# Minibinder substitutions against a putative pre-16S rRNA nuclease

The target is a putative pre-16S rRNA nuclease from Chloroflexota.

Target sequence: MNQMSKSIIALDVGTKRIGIAISDTSQNFAFPRGSIERKNCINSIISLANTEDVEMILVGMPYLPSGEIGTQAKDIEQFTQELSENINIQIKTVDERMSTKEAIKKSEELPHVSKKIRRDKGALDSYAATVILQNYLDHIKS

Starting binder: DTEAARKKRREIAAEVTEIVEKYSDYVKEAASDPSAVELAVERSEDEKTVTLSVSYSVSGKSLSVRKSAPVDPTAILVAQIFLVNARRWLRAQ

A model of the two together, with the target as the first chain:
Amino acid sequence: MNQMSKSIIALDVGTKRIGIAISDTSQNFAFPRGSIERKNCINSIISLANTEDVEMILVGMPYLPSGEIGTQAKDIEQFTQELSENINIQIKTVDERMSTKEAIKKSEELPHVSKKIRRDKGALDSYAATVILQNYLDHIKS
Amino acid sequence: DTEAARKKRREIAAEVTEIVEKYSDYVKEAASDPSAVELAVERSEDEKTVTLSVSYSVSGKSLSVRKSAPVDPTAILVAQIFLVNARRWLRAQ
């Protein structure tokens, strides 16, 4: 079994900005990694993934509450296709409906440190991506 | 690299260290054996990077998690998140 020495990143793709999270190299903890403008973002994502030696990119998929694919999810499918055409790193979509619900529950169980994170407007852009990534990491360790 | 930039980085690294020290006991208490926990902050030689680590050594097993971050204001947020996750990770061990 190969030793885990690579990071995973997660993208929370919005209409104007993309929130980014990155894991530690043992793939245990997710951390916010800032955000970038959606416009012309592909090269920035490629650069980040190469610099950080990333083995996989997660893309959150915002299905409608019903589970149907809405306009936002179609936009992200097109984004994911464009990204995959420009990079050799595995790209995986994840259903962020359940991730958001779990993240809210987990954040309510955390101490004052967690509350400061939720209120820090500078961290907000990447917070959703961090939740998406942490839920994925928790899932693969189970 | 200006003297002002170096001073700012040292202030940020010191704040990261203070946060880790302040919450060290709270984090370690999540482990079954708090005395087996090592929680540390290290700075790189060029003082531009901090590395946070947590390890847990019991019954001949040693597990650890490490995260490096550039020394800028986001390192404080990274440290806070690291401590929250370290506590959850230790509870699961």
């Amino acid at each position: 079994m190969n030793q885990m020495s690579k990071s995973i990143i997660a993208l929370d793709v919005g209409t104007k900005r993309i929130g980014i999270a990155i894991s530690d190299t043992s793939q245990n903890f997710a951390f916010p990694r800032g955000s970038i403008e959606r416009k012309n973002c592909i090269n920035s994502i490629i650069s980040l993934a190469n610099t950080e030696d990333v083995e996989m990119i997660l893309v959150g998929m915002p299905y409608l509450p019903s589970g149907e694919i809405g306009t936002q999810a179609k936009d992200i499918e097109q984004f994911t296709q464009e990204l995959s055409e420009n990079i050799n790193i595995q790209i995986k979509t994840v259903d962020e409906r359940m991730s958001t619900k779990e993240a809210i529950k987990k954040s309510e169980e955390l101490p004052h440190v967690s509350k400061k994170i939720r209120r820090d407007k500078g961290a907000l852009d990447s917070y959703a991506a961090t939740v998406i990534l942490q839920n994925y990491l928790d899932h693969i360790k189970s | 690299d200006t003297e002002a930039a170096r001073k700012k980085r040292r202030e940020i690294a010191a704040e990261v260290t203070e946060i880790v020290e302040k919450y060290s006991d709270y984090v370690k208490e999540a482990a079954s054996d708090p005395s087996a926990v090592e929680l540390a902050v290290e700075r790189s030689e060029d003082e531009k990077t901090v590395t946070l680590s947590v390890s847990y050594s019991v019954s001949g097993k040693s597990l650890s998690v490490r995260k490096s971050a550039p020394v800028d204001p986001t390192a404080i947020l990274v440290a806070q998140i690291f401590l929250v996750n370290a506590r959850r990770w230790l509870r699961a061990q």

Every structure and outcome here is a computed prediction of the interface, not a laboratory measurement.

## Design 1: V84I and R88M

In binder helix 2, V84 rests against target L110 and V113, while R88 sits near the like-charged target K106. Relative to the starting binder, the pair is predicted to bind worse. No reliable bound arrangement emerges, so contacts cannot explain the loss, and neither substitution can be blamed alone. Both are dropped.

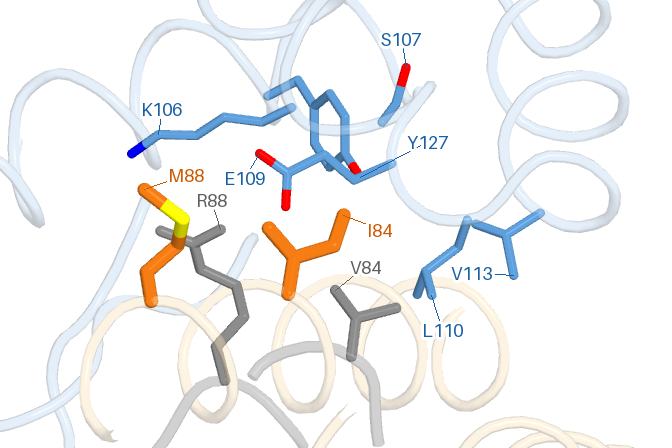
V84I and R88M near target K106, L110 and V113, with old side chains gray, new ones orange and target residues blue. Only one of the repeated predictions is pictured each time, with dashes for its possible hydrogen bonds; the text counts only contacts that most of the models share.

## Design 2: I81V

Binder I81, in helix 2, touches target F31, P32 and I117. Predicted binding with I81V improves greatly, and the substitution is kept.

The binder shifts, seating V81 against target P32 and Y127. Binder Y23 gains contact with target P111 and a hydrogen bond to the H112 backbone, while binder Q80 leaves target V113. Valine is a methylene smaller, which may let the helix settle better while keeping a nonpolar contact.

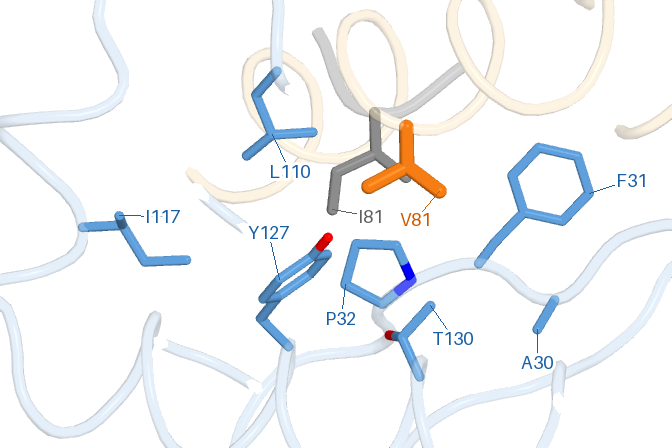
I81V with target F31, P32, I117 and Y127.

## Design 3: Y26W

In the shifted arrangement, Y26 in binder helix 1 has no consistent target partner. The predicted call on Y26W is that it enhances binding, so it joins I81V. Binder W26 and V84 both gain contact with target P111. The larger indole probably bridges a gap to the proline, whose ring suits an aromatic face.

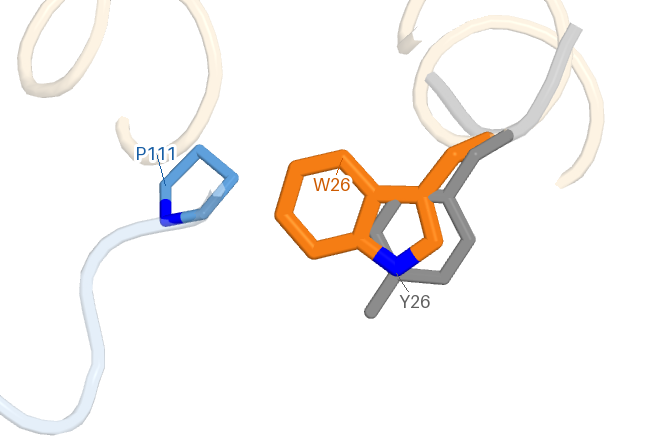
Y26W with target P111.

## Design 4: N85L

N85, in binder helix 2, lies against target F29 and hydrogen-bonds to target Q134 and the A30 backbone. If N85L is introduced, binding is expected to weaken sharply. The binder can no longer be placed with confidence. Leucine is similar in size but lacks the amide, so the missing hydrogen bonds are a plausible cause. N85 stays.

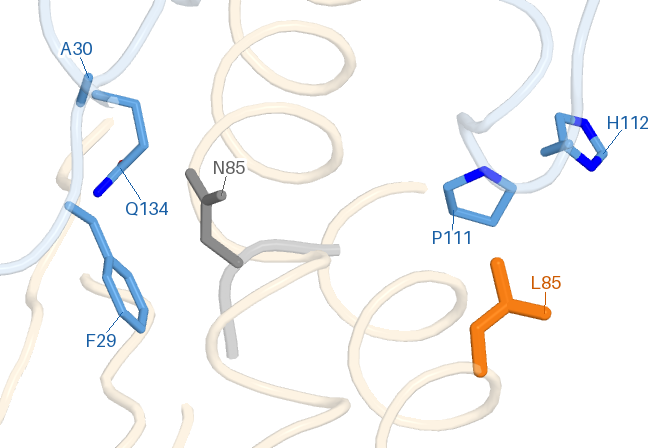
N85L, laid onto the earlier design's pose, with target F29, A30 and Q134.

## Design 5: Q80I

From binder helix 2, Q80 touches target L110 and hydrogen-bonds to the backbone of target P111 and H112. Against the best design so far, Q80I likely loses heavily on predicted binding. The modelled complex is too uncertain to read. Isoleucine's side chain cannot hydrogen-bond, which may cost the binder its hold on this target loop. Q80 stays.

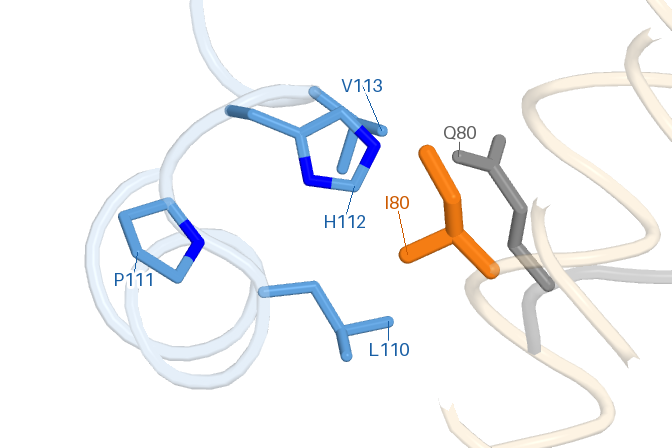
Q80I with target L110, P111 and H112.

## Design 6: A86W

Binder A86, in helix 2, meets target F29. Relative to the best design so far, A86W is predicted to bind far worse and is dropped. Tryptophan still touches F29, but binder V54, V65 and V78 lose target F29, N28 and F31, respectively. Its bulk probably props the surfaces apart.

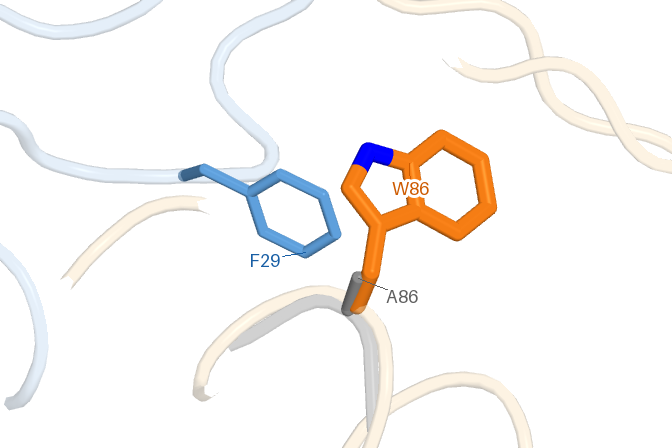
A86W with target F29.

## Design 7: A69V and V78A

A69, in binder strand 3, has no regular target contact, while V78, in helix 2, lies against target F31 and P32. Modelled binding with the pair improves, and both are carried forward with Y26W and I81V.

V69 only grazes F31, and A78 retains just P32. Binder L52 now reaches F31 and binder P70 meets target R33, though binder K67 also nears that like charge. Moving bulk from helix to strand may accommodate F31 better, but neither substitution is tested alone.

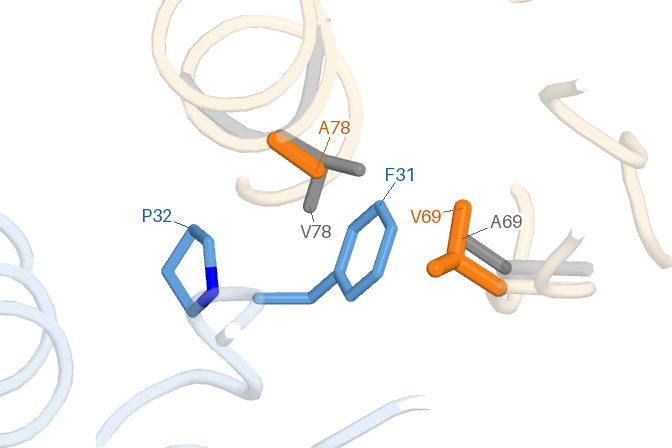
A69V and V78A with target F31 and P32.

## Design 8: A78F

The binder's new A78 touches target P32. The predicted call on A78F is that it greatly reduces binding, so alanine stays. F78 contacts target F31 instead, binder L52 loses that ring, and binder K67 loses target S23 and D24. A large side chain here appears to crowd the binder's strands away from the target.

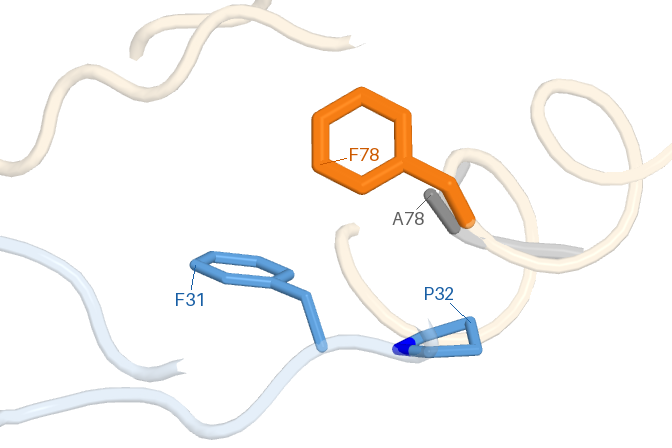
A78F with target F31 and P32.

## Design 9: I19L

I19, in binder helix 1, rests on target H112. If I19L is introduced, binding is expected to stay about the same. Leucine keeps that contact, although binder V84 loses target P111. Either isomer seems to give the histidine an adequate nonpolar surface. I19 is retained.

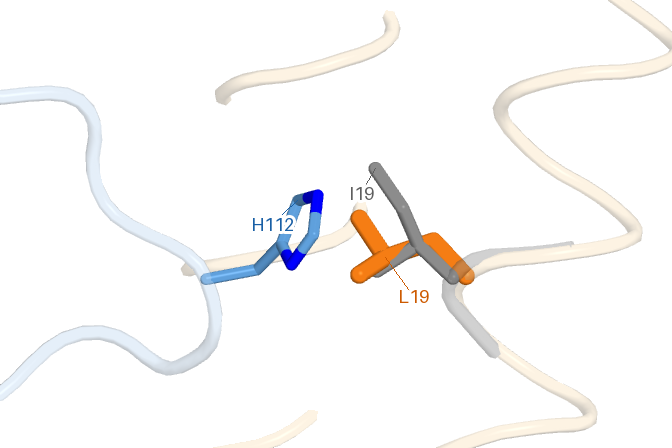
I19L with target H112.

## Design 10: V65R

V65, in binder strand 3, nestles against target D24, N28 and F29. Against the best design so far, V65R likely loses by a wide margin on computed binding and is dropped. Arginine keeps only F29 and forms no salt bridge with D24. Binder L52 and V54 also lose target F31 and F29, suggesting that a long, charged side chain disrupts this compact patch.

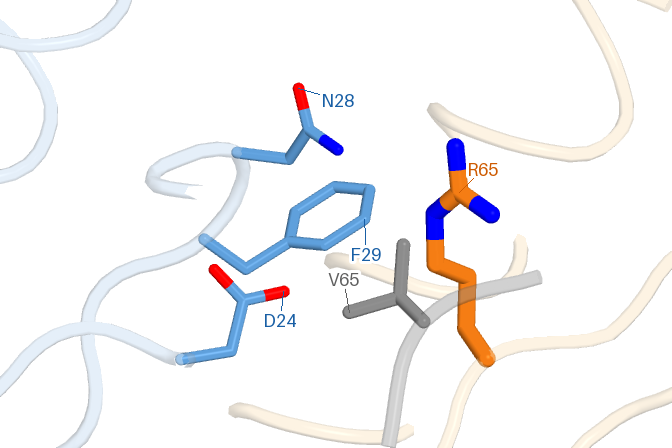
V65R with target D24, N28 and F29.

## Design 11: K22Q

Binder K22, in helix 1, only brushes target H112. Relative to the best design so far, K22Q is predicted to bind about the same. Glutamine's contact is equally faint, and binder K67 loses target S23. The charge at this peripheral position probably matters little. K22 stays.

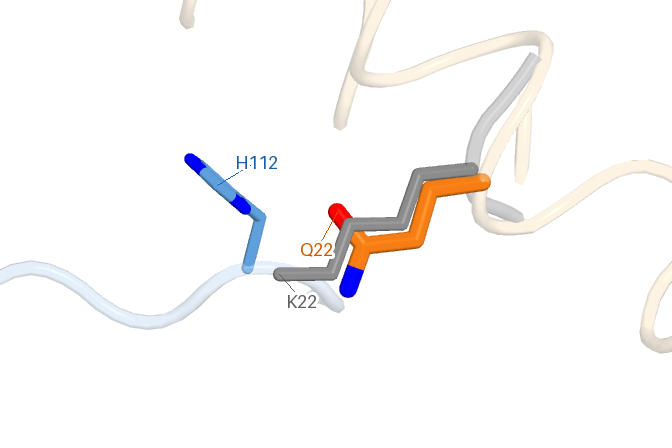
K22Q with target H112.

## Design 12: E15V

E15, also in binder helix 1, makes marginal contact with target H112. Predicted binding with E15V holds. Valine has no consistent target partner, so the glutamate's contact probably contributes little. The substitution is not kept.

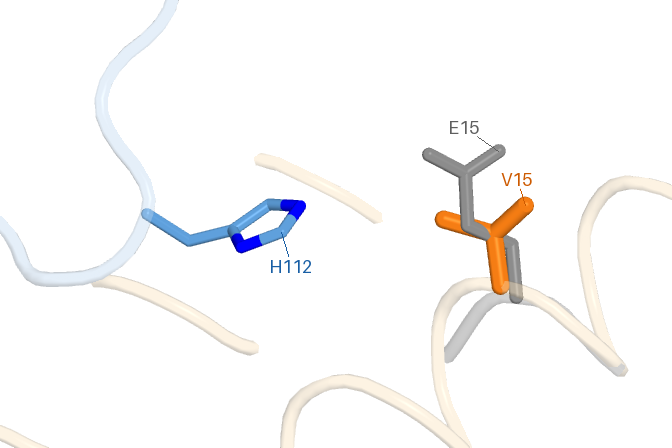
E15V with target H112.

## Design 13: T74Q

T74, in binder helix 2, lies along target P32, R33 and G34. The predicted call on T74Q is that it does little to binding, and T74 stays. Glutamine hydrogen-bonds to target S126 and the backbone of G34 and G122, but gives up packing against P32 and R33. The new bonds may merely offset that loss and the cost of removing water from an amide.

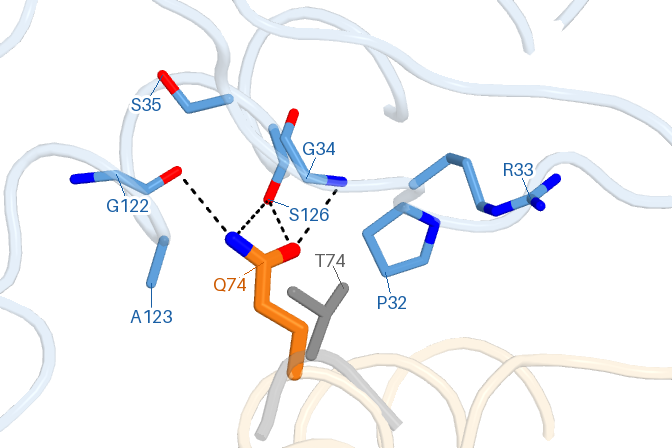
T74Q with target P32, R33, G34, G122 and S126.

## Design 14: K22Q and P70E

Binder K22 skims target H112, and P70, in strand 3, contacts target R33. If both substitutions are introduced, binding is expected to remain about level, so neither is kept. Q22 still skims H112, while E70 forms a salt bridge with R33 and binder K67 is no longer close to that arginine. The charges look better matched, but competition from water may leave little net gain.

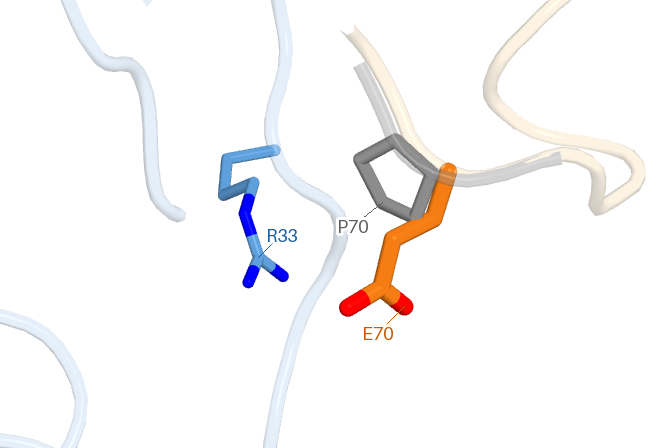
P70E with target R33.

## Design 15: K67F and Q80N

K67, in binder strand 3, touches target S23, D24 and F31, sits near R33 and forms a salt bridge with target E52. Binder Q80 touches target L110 and bonds to the P111 and H112 backbone. Against the best design so far, the pair likely loses badly on predicted binding and is dropped.

F67 contacts target I22, D24 and F31 but cannot pair with E52. The shorter N80 keeps the bond to H112 and loses the one to P111, while binder Y23 switches its bond from H112 to P111. Either substitution, or both, could be responsible.

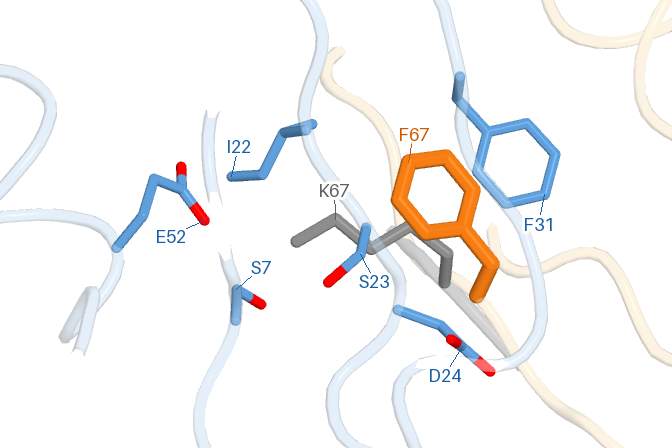
K67F with target I22, D24, F31 and E52.

## Design 16: V81S

Binder V81 now sits among target P32, Y127 and T130. Relative to the best design so far, V81S is predicted to bind far worse, so valine stays. Serine only grazes target A30, P32 and T130, and binder Y23 and Q80 lose their bonds to target H112 and P111, respectively. Isoleucine appears too large for this site, and serine too small or too polar.

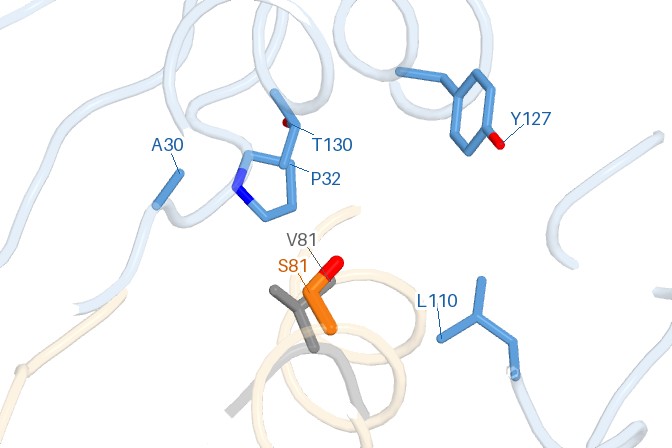
V81S with target A30, P32, Y127 and T130.

## Design 17: A78M

Binder A78 faces target P32 from helix 2. Computed binding with A78M worsens greatly, and alanine stays. Methionine keeps the P32 contact, but binder L52 loses target F31, as it does with A78F. Even a flexible side chain seems to exceed the available room.

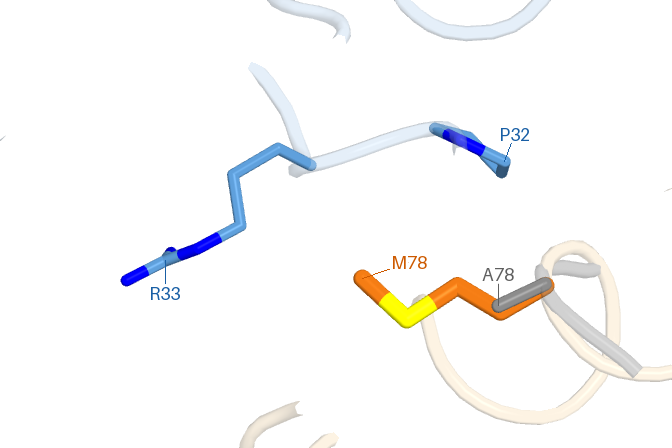
A78M with target P32 and R33.

## Design 18: R66H and R88K

R66, in binder strand 3, lightly touches target D24, while R88, in helix 2, now forms a salt bridge with target D138. The predicted call on the pair is that it leaves binding essentially unchanged. H66 stays marginal, and K88 only brushes target Q134 and D138, suggesting that the salt bridge is dispensable here. Neither substitution is kept.

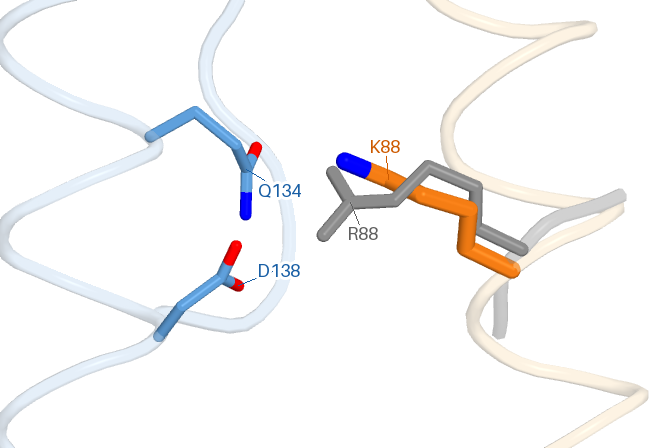
R88K with target Q134 and D138.

## Design 19: N85I

Binder N85 still touches target F29 and bonds to Q134 and the A30 backbone. If N85I is introduced, binding is expected to weaken greatly, so N85 stays. Isoleucine contacts F29 and Q134 without the hydrogen bonds, and binder I19 and Y23 lose contacts with the target loop at P111 and H112. As with leucine, nonpolar packing apparently cannot replace the amide.

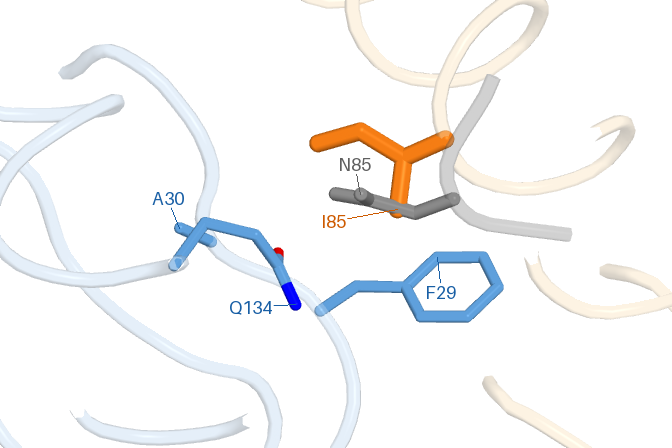
N85I with target F29, A30 and Q134.

## The design with Y26W, A69V, V78A and I81V

Design 7 is the best overall. It is predicted to bind far better than the starting binder, with a confidently modelled interface.

Final sequence: DTEAARKKRREIAAEVTEIVEKYSDWVKEAASDPSAVELAVERSEDEKTVTLSVSYSVSGKSLSVRKSVPVDPTAILAAQVFLVNARRWLRAQ

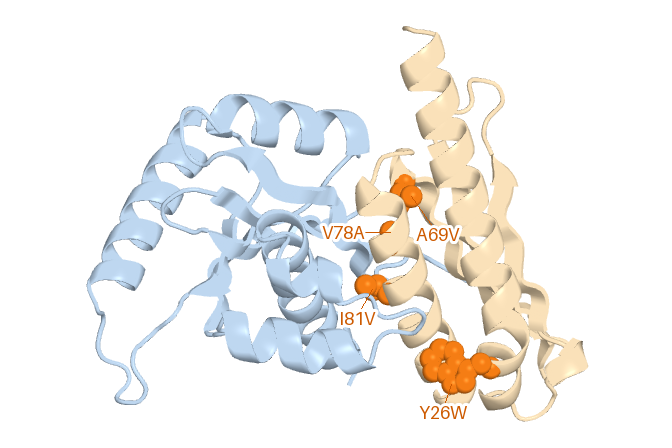
The whole final complex, with the target pale blue, the binder pale orange and the side chains that differ from the start as orange spheres.

## What this target wants from a binder

The predictions favor a close nonpolar fit around target F29, F31 and P32, supplied by binder L52, V54, V65, L77, A78, V81, F82, A86 and W89. Several of these positions need compact side chains: valine at 81 and 65, alanine at 86, and alanine at 78 alongside valine at 69.

At the target's P111 and H112 loop, they favor a broad aromatic, tryptophan, at binder position 26, with Y23 and Q80 bonding to the target backbone. They also favor the amide of binder N85, which bonds to target A30 and Q134.

The predictions argue against bulk at binder positions 78 and 86, arginine at 65, isoleucine or serine at 81, and aliphatic replacements at 80 or 85. The pairs V84I with R88M and K67F with Q80N are also disfavored, though individual blame is unresolved. The substitutions tried at 15, 19, 22, 66, 70 and 74 leave predicted binding about level, even when they add hydrogen bonds or a salt bridge.